# Nanobody replacements at a Pontibacter ferredoxin-domain interface

The starting design was a nanobody that sat against helices and the C-terminal tail of a (2Fe-2S) ferredoxin domain-containing protein from Pontibacter. All structures and binding effects here were computed, not measured, and may be mistaken.

Target: MSKSFNTPDKVIYVCTGSKCKKKGGKDLGKMFRGMIKELGLKGQVEVVKTDCTDRCDYAPVICMQPDNFWVAQTDEAKAKEAFETHVLRATPKEEPR

Starting nanobody, numbered sequentially rather than by an antibody scheme: QVQLVESGGGVVQPGRSLRLSCAASGFTSGLAYMGWYRQAPGKQRELVARIYDLSGRTNYADSVKGRFTISRDNSKNTMYLQMNSLKPEDTAVYYCAAREVSTTGNAKIYWGQGTQVTVSS

The predicted pose of the binder on its target:
């Protein structure tokens, strides 16, 4: 039998290196997983924890893939906006449908 | 079945207020945003206001900034548009819209049937 694993459409990297973790990186990861569950996106969007990304002065840091969008000094508001824009692609064109 | 039902339209004098409501039902997926659009006779439908589900952030057309406020009551699954300082140019059919979540950006958008707002002396 062949084996495979799920590959998500979007990945959210959350830095959990020691400085990012102390500044709330762990809580951001929990928040994203909660959003994913509430929206029914499990398997389509995944949170991946990373070690230090050498951006400690900008902690906490996240990255939205595949868009390659990085967020520094991430608070809840920035995290939600990044999720809406780069995970949900919820920034429509200004044309009516 | 998915439904968006608008209410609260009417005829009012300039300078008065109205509050529109949109009741949402039948969605099986989460929503990315809800919004209000309007269409005056002979014109294209235009965005009035949008509210995002997760962040609560909002967008407004320049012509209504400072006068209109969009809000949402999740306990009643209802969205509102408070329209203050109404002007004759606000006269239009107002439509509720809701976008389902999607990871692709081509999510389905649902529309209500519209409610008429008329501002005249």
């Amino acid at each position: 039998m062949s084996k495979s694993f799920n590959t998500p459409d979007k990945v959210i990297y959350v830095c959990t290196g020691s400085k990012c973790k102390k500044k709330g990186g762990k809580d951001l990861g929990k928040m994203f997983r909660g959003m994913i569950k509430e929206l029914g996106l499990k398997g389509q969007v995944e949170v991946v924890k990373t070690d230090c990304t050498d951006r400690c002065d900008y902690a906490p840091v996240i990255c939205m893939q595949p868009d390659n969008f990085w967020v520094a000094q991430t608070d809840e508001a920035k995290a939600k906006e990044a999720f809406e824009t780069h995970v949900l692609r919820a920034t429509p064109k200004e044309e009516p449908r | 079945q998915v439904q968006l039902v608008e209410s609260g339209g009417g005829v009012v004098q300039p300078g008065r207020s109205l509050r529109l409501s949109c009741a949402a039902s039948g969605f099986t997926s989460g929503l990315a945003y809800m919004g209000w659009y309007r269409q005056a006779p002979g014109k294209q439908r235009e965005l009035v206001a949008r509210i995002y589900d997760l962040s609560g952030r909002t967008n407004y057309a320049d012509s209504v900034k400072g006068r209109f406020t969009i809000s949402r009551d999740n306990s009643k699954n209802t969205m509102y548009l408070q329209m203050n300082s109404l002007k004759p140019e606000d006269t239009a059919v107002y439509y509720c819209a809701a976008r389902e979540v999607s990871t692709t950006g081509n999510a389905k958008i649902y529309w209500g049937q519209g409610t008429q707002v008329t501002v005249s002396s």

CDR2 surrounded the target's helical E84: Y52 and L54 lay against it, S55 hydrogen-bonded to it, and R57 formed a salt bridge. The binder's Y33, R50, Y52 and R99 met the target between L88 and P92. In CDR3, V101 touched target L39 and L88, while T103 reached target D9 and K10.

## The CDR loops along the helix and tail

D53→I in CDR2 came out ahead of the start in the prediction and became the running best. Both side chains only grazed target E84, so the benefit may have come from removing a negative charge near that glutamate. Elsewhere, binder I109 picked up target P96, while Y33 and R50 let go of target P92.

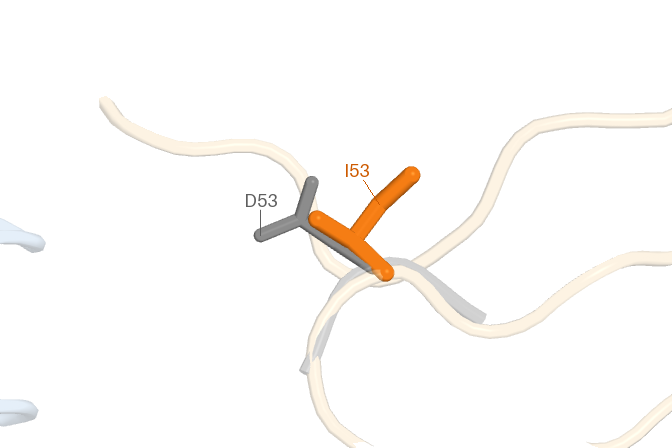
D53→I, with the old side chain gray and the new one orange; target residues, blue in close-ups, are too distant to appear here. Here and below, any dashes link polar atoms that lie close in one sampled model; a bond that most other predictions lack is treated as absent in the text.

Y33→R in CDR1 gave a poorer predicted binder than the running best. Tyrosine had rested on target A90, whereas arginine hydrogen-bonded to its backbone and leaned on P92. Binder Y52, L54 and R99 each lost a hydrogen bond, including Y52's to that same backbone, suggesting that arginine competed with its neighbours.

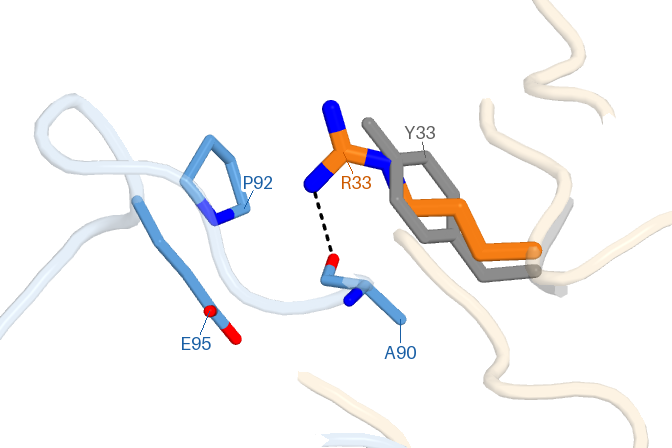
Y33→R with target A90, P92 and E95.

T104→S in CDR3 was expected to enhance affinity and was carried forward. Threonine had only brushed target R89, and serine was similarly peripheral to L88 and R89. Binder T103 lost its backbone hydrogen bond to target K10, so the contacts did not explain the gain.

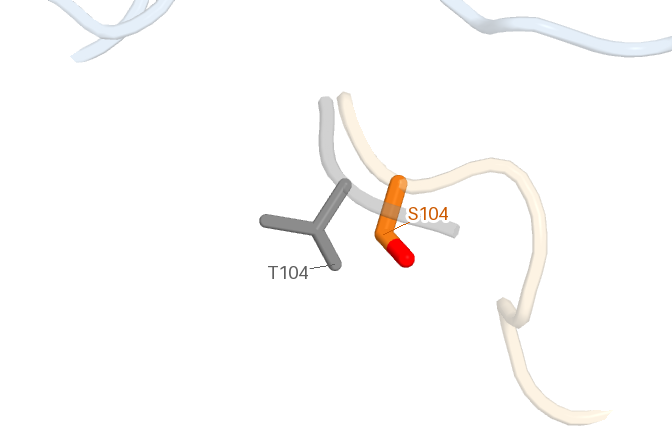
T104→S, with no target residue near enough to draw.

Y52→F/N106→R made the design far less likely to bind, by the model. In CDR2, phenylalanine still lay against target E84 and A90 but lacked the hydroxyl that had bonded to the A90 backbone. In CDR3, arginine gave up asparagine's faint contact with target E94. The missing hydroxyl was a plausible cause, though the pairing left that unproven.

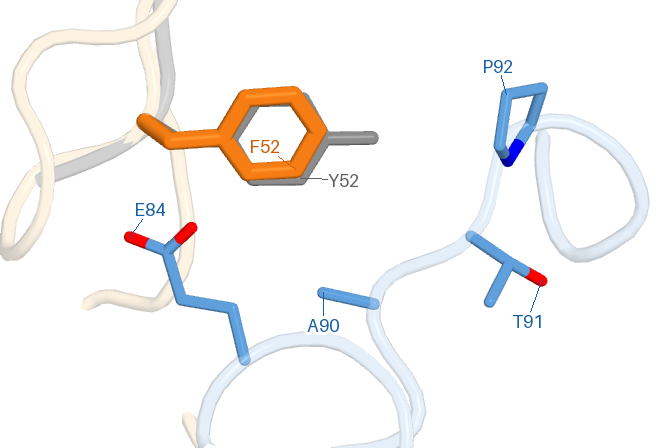
Y52→F with target E84, A90, T91 and P92.

With G105→D/N106→H in CDR3, the design was a better predicted binder, and both replacements entered the running best. Glycine had hardly reached target R89 and E94, while aspartate settled against R89 and formed a salt bridge. H106 had no steady partner. Binder R50 regained target P92, and T103 lost its packing against target D9. The new charge pair probably helped, but neither replacement was tested alone.

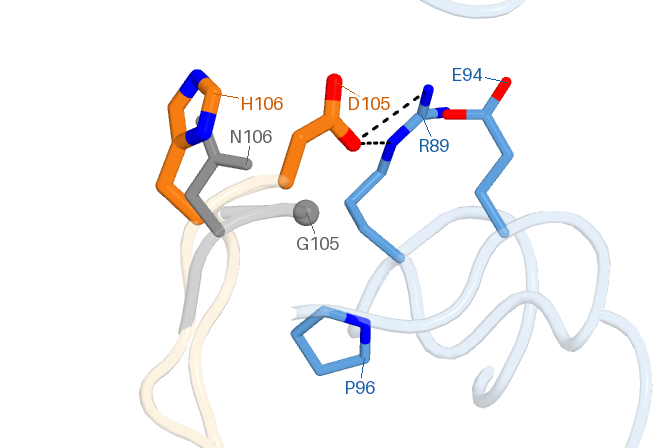
G105→D/N106→H with target R89, E94 and P96.

## The helix glutamates and the D9 loop

S55→H/R57→Y in CDR2 came out far behind in the prediction. Serine and arginine had held target E84 through hydrogen bonds and a salt bridge, with arginine also touching E81. The variant could not be placed reliably, so its contacts were unknown. Two bulky, largely neutral rings may have suited this acidic patch poorly.

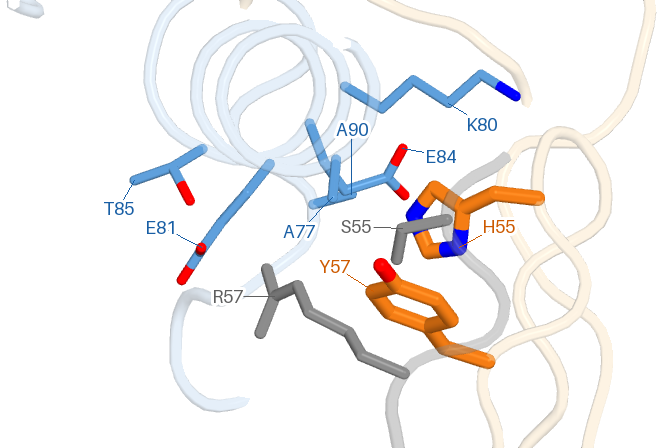
S55→H/R57→Y with target A77, K80, E81, E84, T85 and A90.

S104→W was expected to reduce affinity sharply. Serine had skimmed target L88 and R89, whereas tryptophan lay against D9, and binder L54 gained contact with target L39. Since serine had also beaten threonine, this CDR3 position seemed to prefer a small side chain.

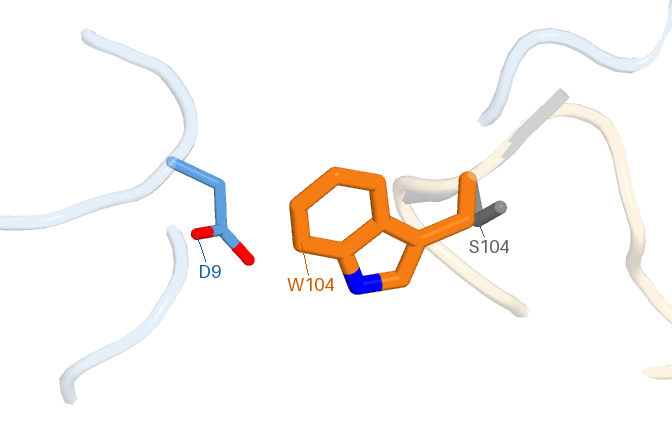
S104→W with target D9.

Y52→V produced a much poorer predicted binder. Valine still touched target E84 and A90 but could not supply the hydrogen bond to the A90 backbone. Binder L54 also lost its hold on target E84, and R99 its packing against target A90. The tyrosine therefore appeared to support neighbouring contacts as well as its own.

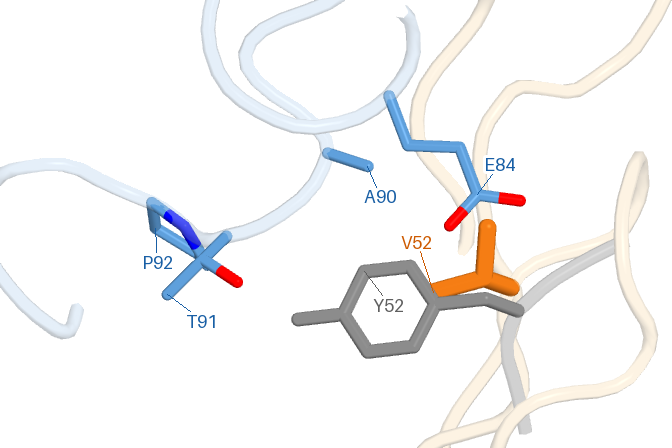
Y52→V with target E84, A90, T91 and P92.

By the model, R57→L was less likely to bind. Leucine preserved the contact with target E81 but dropped the salt bridge to E84. With no other contact changing, this pointed to the value of arginine's charged tip.

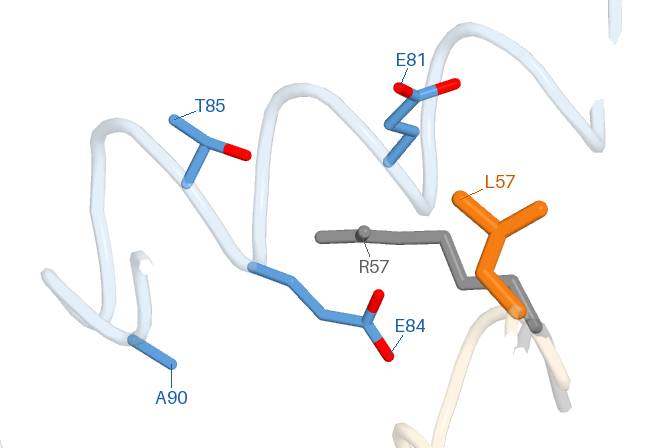
R57→L with target E81, E84, T85 and A90.

R50→M/T103→W fell far behind the running best in the prediction. In CDR2, R50 had lain against target P92 and paired with E95. In CDR3, T103 had hydrogen-bonded to target D9 and touched K10. No dependable binding arrangement emerged for the variant, and either the lost charge or the added bulk could have been responsible.

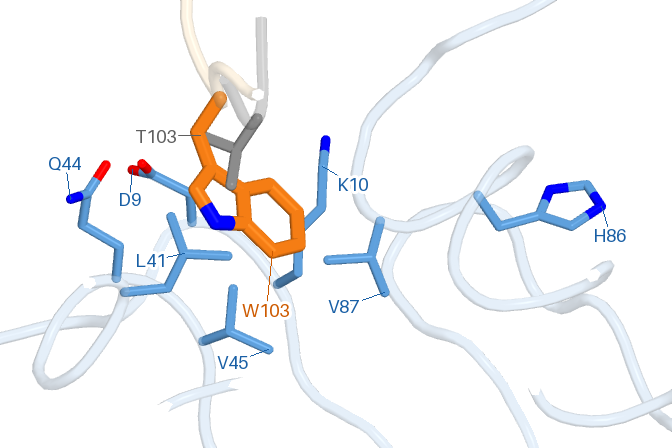
T103→W laid onto the earlier design's pose, with target residues including D9, K10, L41 and Q44.

T103→P was also expected to reduce affinity greatly. Proline touched target D9 and Q44 and made a backbone hydrogen bond to K10, but threonine's bond to D9 was gone. Losing that hydroxyl, or constraining the loop with a ring, may have outweighed the new contacts.

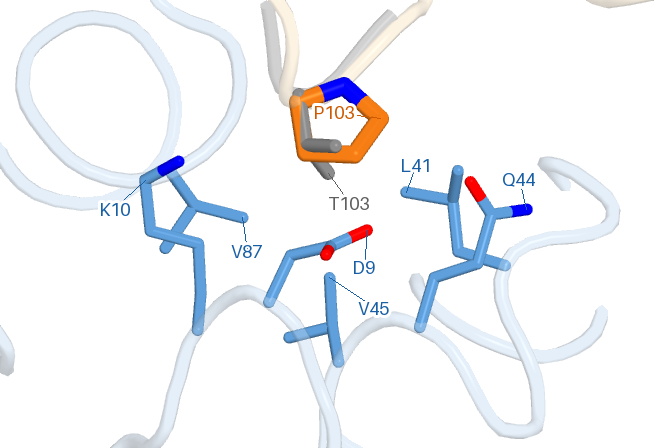
T103→P with target D9, K10, L41, Q44, V45 and V87.

R57→K/S102→V left the design much less likely to bind, by the model. R57 had bridged to target E84, while S102 in CDR3 had only grazed target V87 and L88. The variant's placement was too uncertain to interpret. Keeping a positive charge was insufficient in this pair, although the valine could equally have caused the drop.

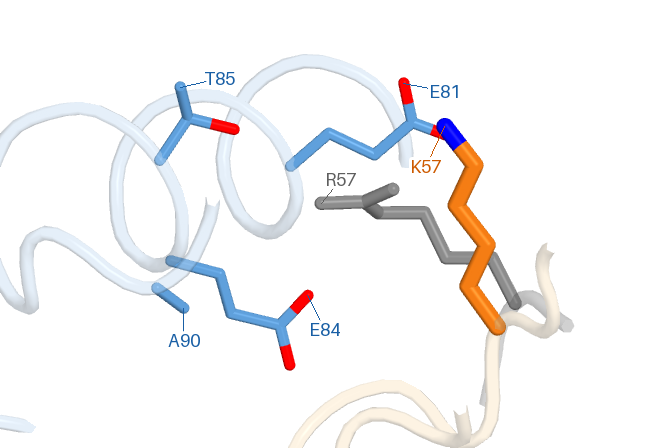
R57→K with target E81, E84, T85 and A90.

Y52→Q/S104→T was a far poorer predicted binder. Glutamine kept the contact with target E84 and the bond to the A90 backbone, but no longer packed against A90. Binder R57 switched its salt bridge from target E84 to E81. Threonine stayed peripheral to target L88 and R89 but reversed an earlier gain, so the missing aromatic ring may have been only part of the cause.

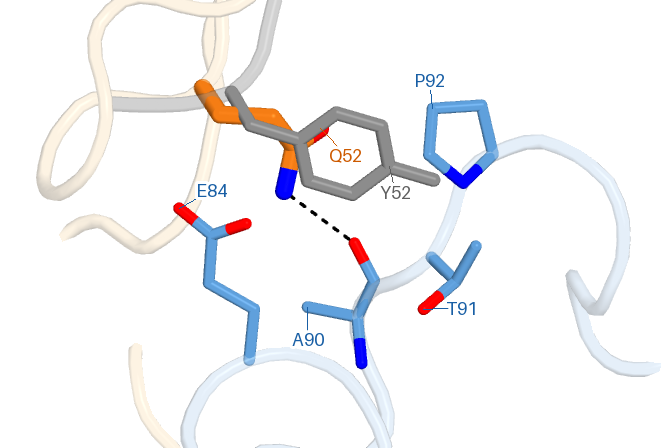
Y52→Q with target E84, A90, T91 and P92.

The prediction put I53→T/R57→S behind the running best. Position 53 remained marginal to target E84, while serine hydrogen-bonded to target E81 in place of arginine's packing and its E84 salt bridge. Binder L54 gained target K80, and I109 lost target P96. As with R57→L, the missing bridge was a likely contributor.

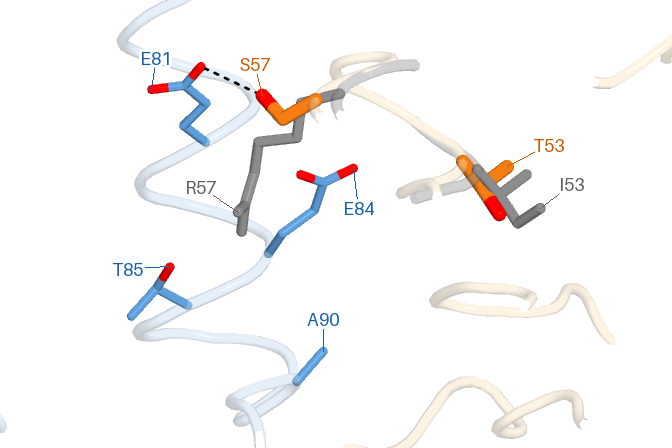
I53→T/R57→S with target E81, E84, T85 and A90.

## The nonpolar surface around F83 and L88

L54→I in CDR2 was more likely to bind, by the model, and joined the running best. Isoleucine retained leucine's contacts with target F83 and E84, including the backbone hydrogen bond, and added M35 and K80. Branching closer to the backbone apparently fitted this helical surface better.

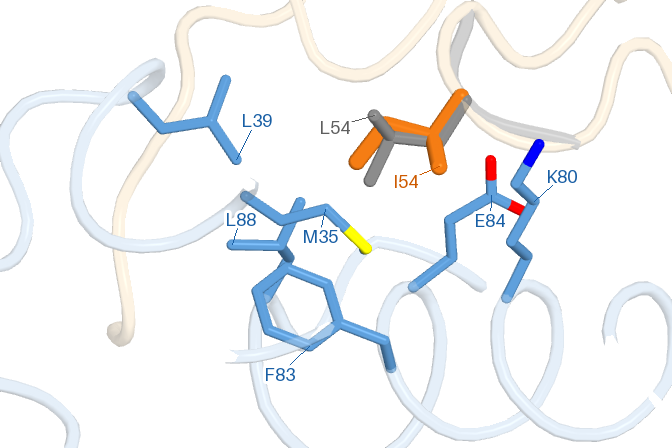
L54→I with target M35, L39, K80, F83, E84 and L88.

A32→M in CDR1 came out far behind in the prediction. Alanine had scarcely reached target L88 and A90, and methionine pressed against both. Binder R99 gained target P92, but binder Y33, L47 and R50 lost their packing against target A90, E95 and P92, respectively. The longer side chain may have pushed the tail out of position.

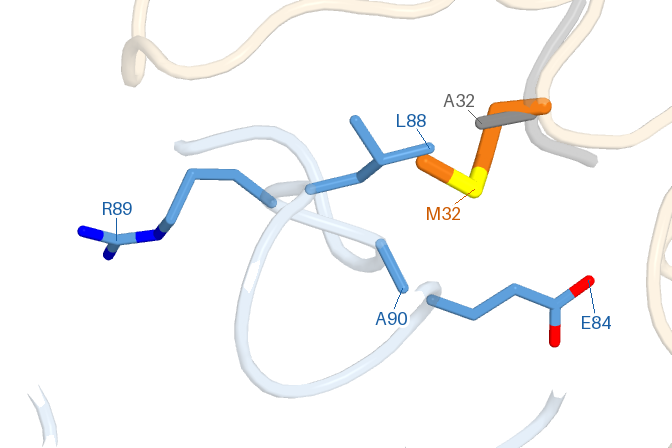
A32→M with target E84, L88, R89 and A90.

## The whole interface

The best design overall carried D53→I/L54→I/T104→S/G105→D/N106→H and was a far better predicted binder than the start. In its confidently modelled interface, framework residues Y37, L47 and W111 also met the target's tail around E95 and P96.

Final nanobody: QVQLVESGGGVVQPGRSLRLSCAASGFTSGLAYMGWYRQAPGKQRELVARIYIISGRTNYADSVKGRFTISRDNSKNTMYLQMNSLKPEDTAVYYCAAREVSTSDHAKIYWGQGTQVTVSS

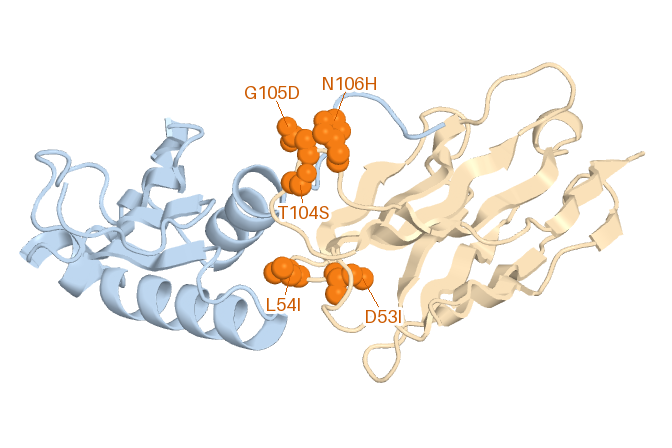
The final complex, with the target pale blue, the binder pale orange and side chains that differ from the start as orange spheres.

The predictions favored a binder that surrounded target E84 and followed the tail. In CDR2, that meant tyrosine at 52 for both ring and hydroxyl, isoleucine over aspartate at 53, isoleucine at 54 against target M35 and F83, and arginine at 57 for the salt bridge. Binder S55 and R50 supplied polar partners for target E84 and E95, though neither was varied alone. In CDR3, the favored set was threonine at 103 for target D9, a small serine at 104 and probably an acid at 105 facing target R89, with the untested R99 holding the target's backbone.

The changes to avoid, by these predictions, were bulk at binder positions 32 and 104, arginine at 33, proline at 103, and anything that gave up the E84 salt bridge or Y52's bond to the target's A90 backbone.